Design review of a nanobody against a DUF1798 family protein

The starting design is a 119-residue nanobody that sits against helices and an adjoining loop of a DUF1798 family protein from Bacillaceae. All structures and binding effects described here are computational predictions, not measurements.

Target sequence: MTEDEQKKLHLQTNKLKELNNEAYGYFKLYSEGEKAADFIETVKPFADQVKEELDEWKPLALEWIKWKKPPYLHPEQIDQMAENFEILSVTCFQKDTKRKKLTERYKSIEYTLSLILQP

Starting design: EVQLLESGGGLVQPGGSLRLSCAASGRTDDTMVLAWFRQAPGKERELVSEIDIGGFTYYADSVKGRFTISRDNSKNTLYLQMNSLKPEDTAVYYCNALTYPDSEITLYWGQGTLVTVSS

A model of the two together, with the target as the first chain:
């Protein structure tokens, strides 16, 4: 991978970490609060942003894994992590979401992204 | 912080089966990946299988279809069911935990359990 591609991957990966933290913040807000999230103004724009960022990130992430061959990060994981993140981006607004499941998704996404940021 | 204790190794004939166990204790809440590694005499330590907090599993090509990783969260125990054992599976098997406290990756290792596959 070129230096420019590696820099772009790091910027994209950090953006995804920010979105993951935002999702966890939304979960804490809407699971403990009484207000419902508005689908058109809040849920859909966030979910669309997550999907768009994942779609742009995935090709470089897959190339990086093939190049670096990290011991705990496999190409099969990238598609699974993206699917989990898209699910999280909607379910983080839902009051009846099981707290344990959501926390496990958040943690799985967080450590996976951190493996890419580790040299 | 996290202590890992393997058990279940021993001598078995080719085609036989063994079940390895790894009991985890200490601060296990931040454990993201549990894995089995092995090291044969004169070889580098290699990843055999892993299971992450999100349910993703991985198997090295050499063990696919023969080995099954699982965990029992109520007992904080990781398992490796090894079937159709071959002489090339002879190694010291190590339990490994990847933890992610405070946004830093930390690895813990067990002491290992010897598996010998011989006539």
């Amino acid at each position: 991978m070129t230096e420019d591609e590696q820099k772009k991957l790091h910027l994209q990966t950090n953006k995804l970490k920010e979105l993951n933290n935002e999702a966890y913040g939304y979960f804490k807000l809407y699971s403990e609060g009484e207000k419902a999230a508005d689908f058109i103004e809040t849920v859909k724009p966030f979910a669309d942003q997550v999907k768009e960022e994942l779609d742009e990130w995935k090709p470089l992430a897959l190339e990086w894994i093939k190049w670096k061959k990290p011991p705990y990060l496999h190409p099969e994981q990238i598609d699974q992590m993206a699917e989990n993140f898209e699910i999280l981006s909607v379910t983080c607004f839902q009051k009846d979401t099981k707290r344990k499941k959501l926390t496990e998704r958040y943690k799985s996404i967080e450590y996976t992204l951190s493996l890419i940021l580790q040299p | 912080e996290v202590q890992l204790l393997e058990s279940g190794g021993g001598l078995v004939q080719p085609g036989g089966s063994l079940r390895l166990s790894c009991a985890a204790s200490g601060r296990t809440d931040d454990t993201m990946v549990l894995a089995w590694f092995r090291q044969a005499p004169g070889k580098e330590r290699e990843l055999v299988s892993e299971i992450d907090i999100g349910g993703f599993t991985y198997y090295a090509d050499s063990v696919k279809g023969r080995f099954t990783i699982s965990r029992d969260n109520s007992k904080n125990t990781l398992y490796l069911q090894m079937n159709s054992l071959k002489p090339e599976d002879t190694a010291v098997y190590y339990c490994n935990a990847l933890t992610y406290p405070d946004s830093e990756i930390t690895l813990y290792w067990g002491q290992g359990t010897l598996v010998t596959v011989s006539s």

Numbering is sequential along each chain and follows no antibody scheme. The target's loop residue Tyr72 meets the binder's Val33, Phe37, Asn96, Leu98 and Leu107, while the target's Tyr111 meets Met32, Val33, Asp52 and Tyr100. In CDR2, Glu50, Phe56 and Tyr58 gather around the target's His74. In CDR3, Tyr100 hydrogen bonds to the target's Lys17, Glu110 and Ser114, and Ile105 rests on its Leu115 and Gln118. Each trial edits the binder and is compared with the parent sequence, the best design up to that point.

Carrying Y58S+N96M, the binder is predicted to bind far worse than the parent sequence. In the parent, Tyr58 lies against the target's His74 and Asn96 hydrogen bonds to its Tyr72. The edits remove an aromatic ring and a polar amide from that loop's surroundings, but the variant cannot be placed reliably, so neither can be singled out.

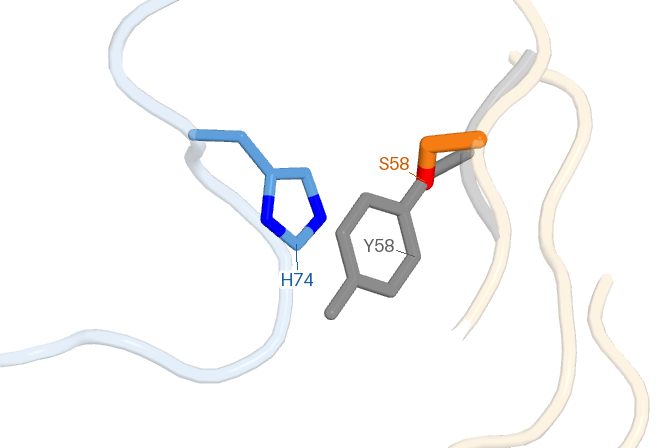
Y58S near the target's His74, with the variant laid onto the earlier design's pose, the old side chain in gray, the new one in orange and the target in blue. Each close-up shows one of several predicted models, with close polar atoms joined by dashes; the text follows the consensus of the predictions, so the two can differ.

If Y58P+N96F+I105L is introduced, the predicted verdict is severe impairment. The same two binder positions change, along with Ile105, which touches the target's Leu115 and Gln118. Proline restricts the backbone, and phenylalanine cannot replace the amide's hydrogen bond. Again no dependable pose emerges, leaving the effect of the milder leucine swap unknown.

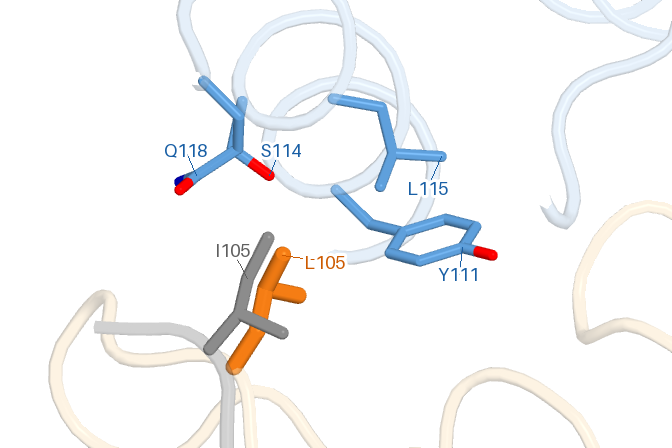
I105L beside the target's Tyr111, Ser114, Leu115 and Gln118.

For T57I, the predicted outcome is a gain of affinity. Neither threonine nor isoleucine at this CDR2 position keeps in touch with the target, so contacts do not explain the gain. An effect on the shape of CDR2 is one guess. T57I enters the parent sequence.

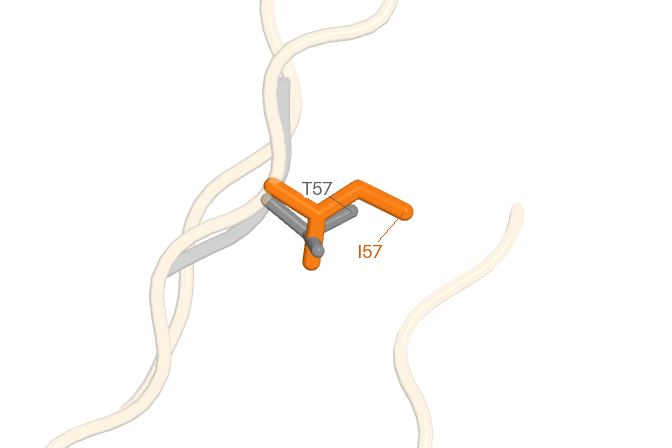
T57I, with no target residue close enough to be drawn.

M32V+L98Y is flagged for a large predicted loss of affinity. The binder's Met32 lies across the target's Lys107 and Tyr111, and Leu98 meets its Tyr72. Valine shortens the reach at one position and tyrosine adds bulk at the other. Either could spoil the fit, but the variant's placement is too uncertain to tell.

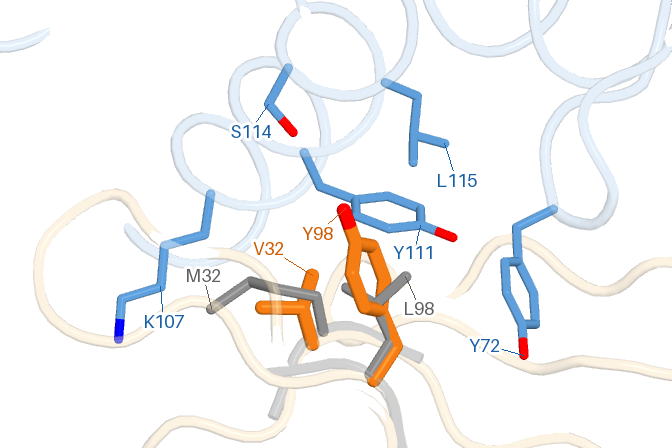
M32V+L98Y among the target's Tyr72, Lys107, Tyr111 and Leu115.

Carrying D52N, the binder is expected to bind worse than the parent sequence. In the parent, Asp52 hydrogen bonds to the target's Ser108 and Tyr111 and also packs against the latter. Asparagine keeps only the bond to Tyr111. In this setting, the charged carboxylate seems the better partner for the two hydroxyl groups.

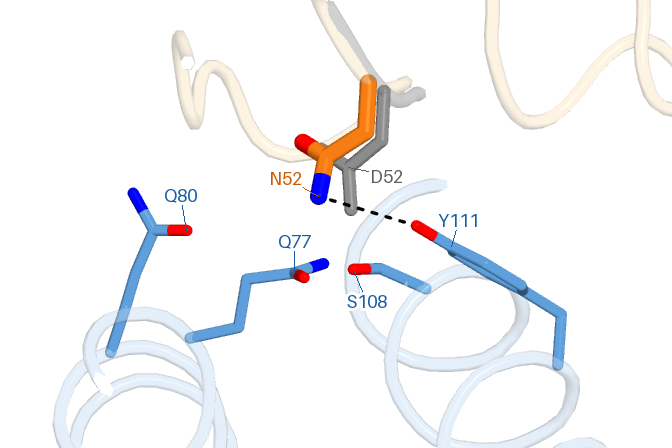
D52N near the target's Gln77, Gln80, Ser108 and Tyr111.

If V33I+E50Y is introduced, binding is predicted to suffer badly. The binder's Val33 touches both of the target's Tyr72 and Tyr111, and Glu50 hydrogen bonds to its His74. Both replacements are larger, and one gives up an acid. Crowding or the loss of that bond could be responsible, though there is no reliable pose to check.

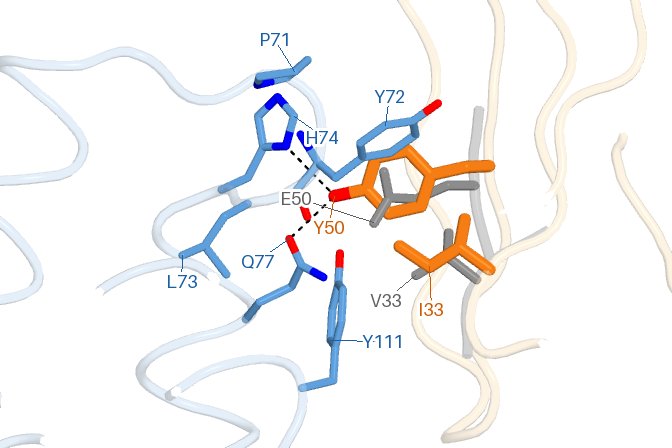
V33I+E50Y near the target's Tyr72, His74, Gln77 and Tyr111.

For D52N+G54L+P101I, the prediction is a gain of affinity. The binder's Gly54 only grazes the target, whereas Leu54 packs against its Asn84, Glu104, Arg105 and Ser108. Such polar residues still offer carbon-rich stems for a leucine to lie on. Asn52 again keeps just the Tyr111 bond, and position 101 makes no lasting contact before or after. The binder's Asp30 gains a salt bridge to the target's Lys107, which Ile53 leaves. Since D52N alone is unfavorable, Leu54 is the likeliest source of the gain, although it is not isolated. All three edits are carried forward.

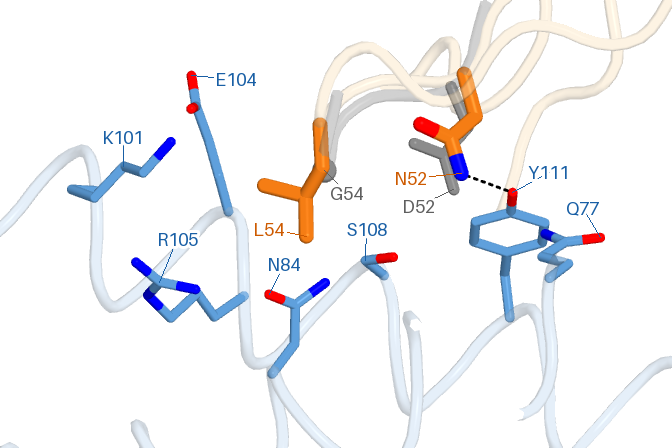
D52N+G54L with the target's Asn84, Glu104, Arg105, Ser108 and Tyr111.

L98A+L107F is flagged for a predicted rise in affinity. Both binder leucines touch the target's Tyr72 in the parent. Now Phe107 meets that ring, while the small Ala98 lies against the target's Tyr111. CDR2 adjusts too: Glu50 packs on the target's His74 and adds a hydrogen bond to Gln77, and Asn52 trades Tyr111 for Gln80. The binder's Val33 loses Tyr72, and Ile53 loses Ser108. The pair may let the binder seat more comfortably, and both edits join the parent sequence.

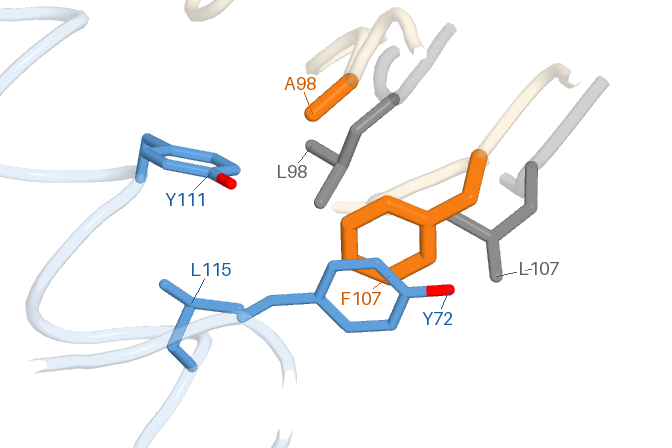
L98A+L107F beside the target's Tyr72, Tyr111 and Leu115.

Carrying N52T+I53G+F56W, the binder is modelled as binding worse than the parent sequence. Thr52 loses the hydrogen bond to the target's Gln80, and Gly53 hardly reaches its Glu104, where isoleucine packs. Trp56 keeps Gln80 but exchanges Glu76 for Glu83. The binder's Leu54 also slips off Asn84 and Ser108, suggesting that the edits together loosen CDR2.

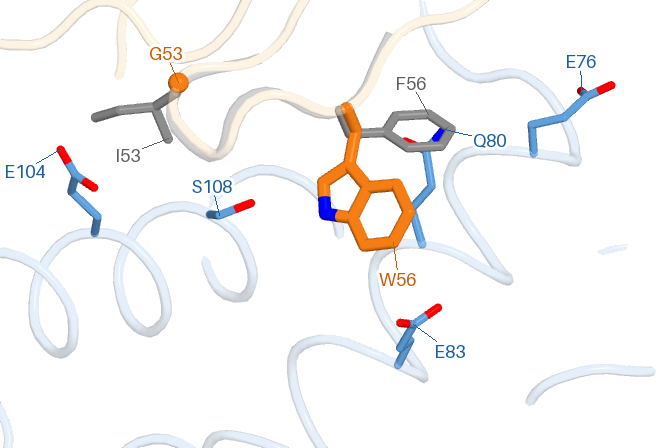
I53G+F56W near the target's Glu76, Gln80, Glu83 and Glu104.

If F56Y is introduced, the predicted verdict is essentially no change. The ring stays on the target's Gln80 but moves from Glu76 to Glu83, where it forms a hydrogen bond. The backbone of the binder's Ile57 picks up a bond to Gln80 as Asn52 loses its own. Gains and losses appear to cancel, and Phe56 stays.

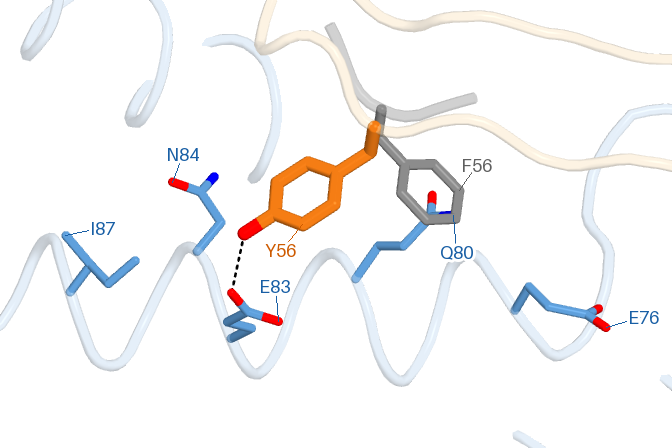
F56Y beside the target's Glu76, Gln80 and Glu83.

For Y58R+F107I, the predicted outcome is a loss of affinity. Like the tyrosine, Arg58 packs on the target's His74 and Glu76, and it adds a salt bridge to the latter. Ile107 still touches the target's Tyr72. However, the binder's Glu50 loses its hold on both His74 and Gln77. The new charge pair may not repay that disruption, though the isoleucine could also contribute.

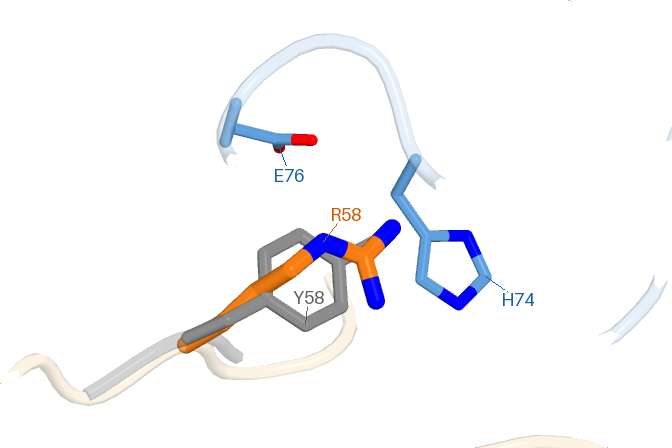
Y58R next to the target's His74 and Glu76.

D30R+F56S is flagged for a predicted drop in affinity. Arg30 puts a positive charge near the target's Lys107, where aspartate forms a salt bridge. Ser56 touches the target's Gln80 but no longer Glu76, and the binder's Asn52 loses its Gln80 bond. Charge repulsion and reduced packing are both plausible causes.

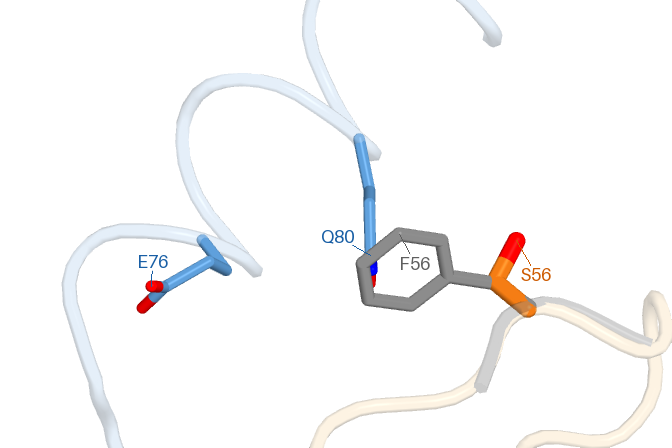
F56S next to the target's Glu76 and Gln80.

Carrying V33P+I53F+L54G, the binder is predicted to bind much more weakly than the parent sequence. The pose shifts. Gly54 gives up leucine's broad patch and just brushes the target's Glu104, while Phe53 moves from that residue to Lys107, Ser108 and Tyr111. Pro33 stays on Tyr111 and Asn52 gains contact with it, but the binder's Met32 loses Lys107 and Tyr111, and the Asp30 salt bridge breaks. The new ring may be displacing CDR1 just as CDR2 loses its support.

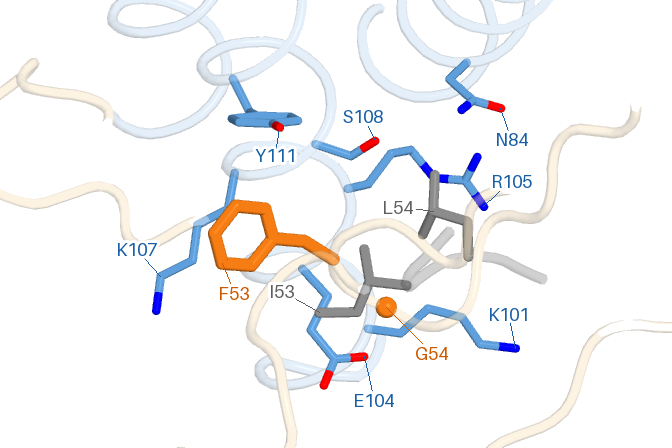
I53F+L54G among the target's Asn84, Glu104, Arg105, Lys107, Ser108 and Tyr111.

If L54M+S103G+I105S is introduced, the computed verdict is severe impairment. Met54 keeps leucine's contacts except the target's Asn84. In CDR3, Gly103 loses serine's backbone hydrogen bond to the target's Gln118. Ser105 only skims Tyr111, whereas isoleucine covers Tyr111, Ser114, Leu115 and Gln118. The binder's Val33, Ile53 and Phe56 gain contacts, but Glu50 and Tyr58 shed some. Stripping the hydrophobic side chain from position 105 looks the most costly change, though it is not tested alone.

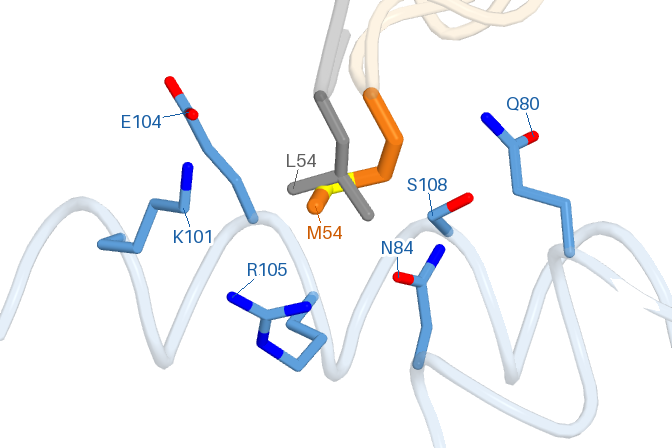
L54M near the target's Asn84, Glu104, Arg105 and Ser108.

For N96G, the prediction is a loss of affinity. By this stage the binder's Asn96 makes only slight contact with the target's Tyr72, as does glycine, so the contacts offer no explanation. Glycine may leave the base of CDR3 too flexible.

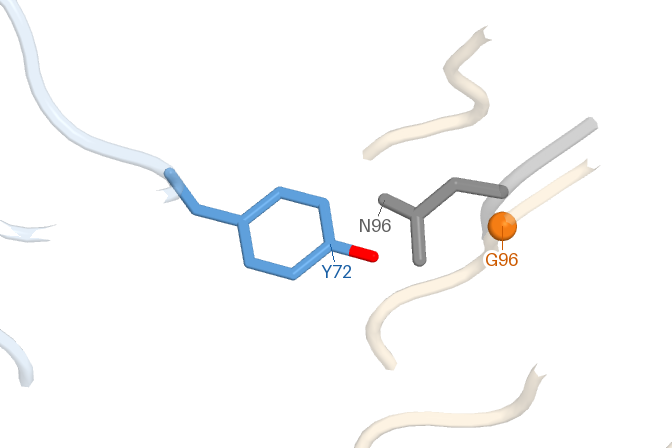
N96G beside the target's Tyr72.

E50D+E104P is flagged for a large predicted fall in affinity. The shorter Asp50 still hydrogen bonds to the target's His74, but loses the packing there and the bond to Gln77. The binder's position 104 scarcely meets the target's Gln118 in either form, yet neighboring Ser103 loses its backbone bond to that residue. Shorter reach in CDR2 and a proline-altered CDR3 may both count.

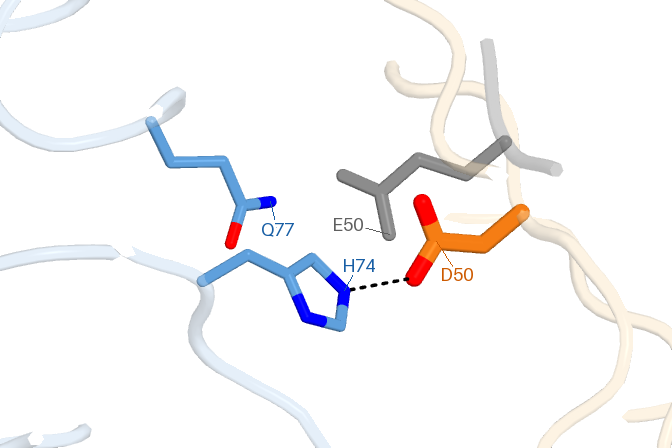
E50D with the target's His74 and Gln77.

Carrying M32Y+E104Y+F107Y, the binder is expected to bind far worse than the parent sequence. Each tyrosine keeps its predecessor's partners on the target: Lys107 and Tyr111 for position 32, a faint touch of Gln118 for 104, and Tyr72 for 107. Elsewhere, the binder's Asp30 salt bridge and Asn52 bond to Gln80 disappear. The added bulk may disturb the seating, but contacts only partly explain so large a loss.

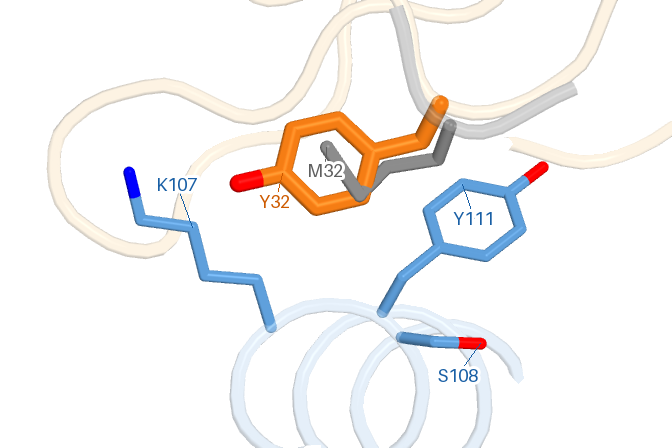
M32Y near the target's Lys107, Ser108 and Tyr111.

If F107M is introduced, predicted binding stays about the same. Methionine packs against the target's Tyr72 as phenylalanine does, suggesting that this contact needs hydrophobic surface but not necessarily a ring. The parent sequence keeps Phe107.

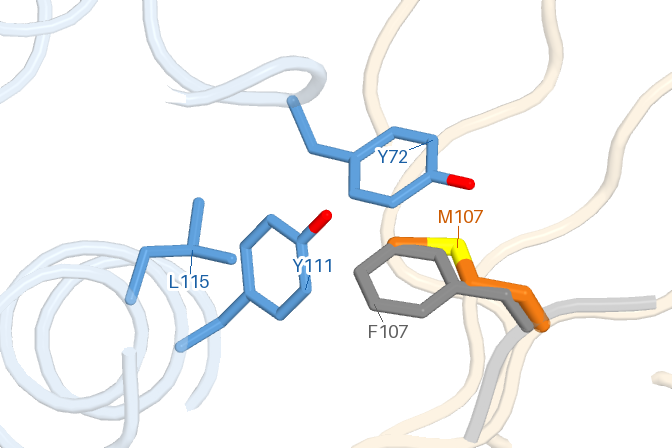
F107M beside the target's Tyr72, Tyr111 and Leu115.

For A98L, the predicted outcome is a loss of affinity. The restored leucine touches the target's Leu115 as well as Tyr111, but the binder's Asp30 loses Lys107, Phe37 loses Tyr72, and Asn52 switches from Gln80 back to Tyr111. This single reversal shows that alanine is favored alongside Phe107, probably because a small side chain lets the surrounding residues settle.

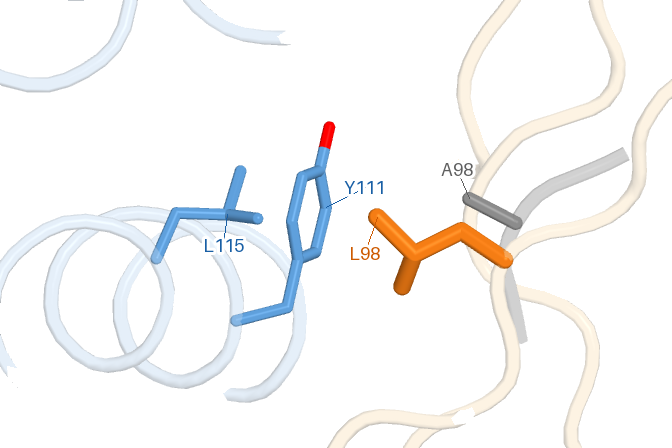
A98L next to the target's Tyr111 and Leu115.

The best design overall carries D52N+G54L+T57I+L98A+P101I+L107F. It is predicted to bind far better than the starting design, and its interface is modelled with confidence.

Final design: EVQLLESGGGLVQPGGSLRLSCAASGRTDDTMVLAWFRQAPGKERELVSEINILGFIYYADSVKGRFTISRDNSKNTLYLQMNSLKPEDTAVYYCNAATYIDSEITFYWGQGTLVTVSS

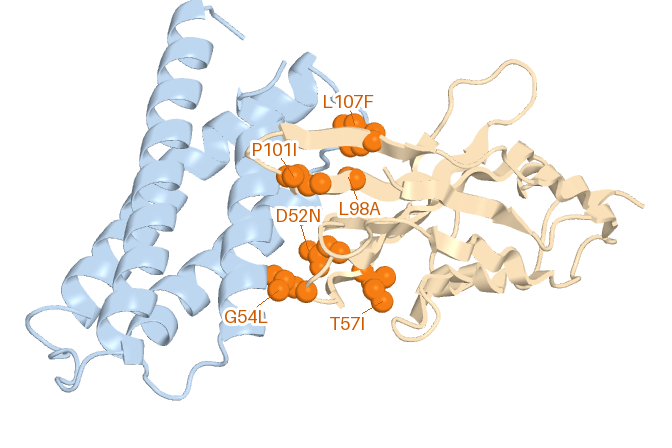
The whole final complex, with the target in pale blue, the binder in pale orange and side chains that differ from the start as orange spheres.

Against this target, the predictions favor hydrophobic cover for its two tyrosines. The target's Tyr72 takes the binder's Phe37, Trp109 and a phenylalanine or methionine at 107. Its Tyr111 takes Met32, Val33, a small residue at 98, Tyr100 and Ile105, with Tyr100 also hydrogen bonding to Glu110 and Ser114. In CDR2, the favored arrangement has a leucine at 54 against the target's Asn84, Glu104, Arg105 and Ser108, phenylalanine or tyrosine at 56, and tyrosine at 58. Isoleucine at 57 and asparagine at 96 are preferred despite little direct contact.

The favored polar links are an acid at binder position 30 facing the target's Lys107, a full-length glutamate at 50 reaching His74 and Gln77, and the Ser103 backbone meeting Gln118. Asn52 bonds to Gln80 in the final design, but is not beneficial as a lone edit. The predictions argue against leucine at 98 beside Phe107 and glycine at 96. Less firmly, because the edits come in combination, they discourage a positive charge at 30, shrinking 53, 54 or 105, and disturbing Glu50. An added contact is a poor guide on its own, since several variants gain one while losing others elsewhere.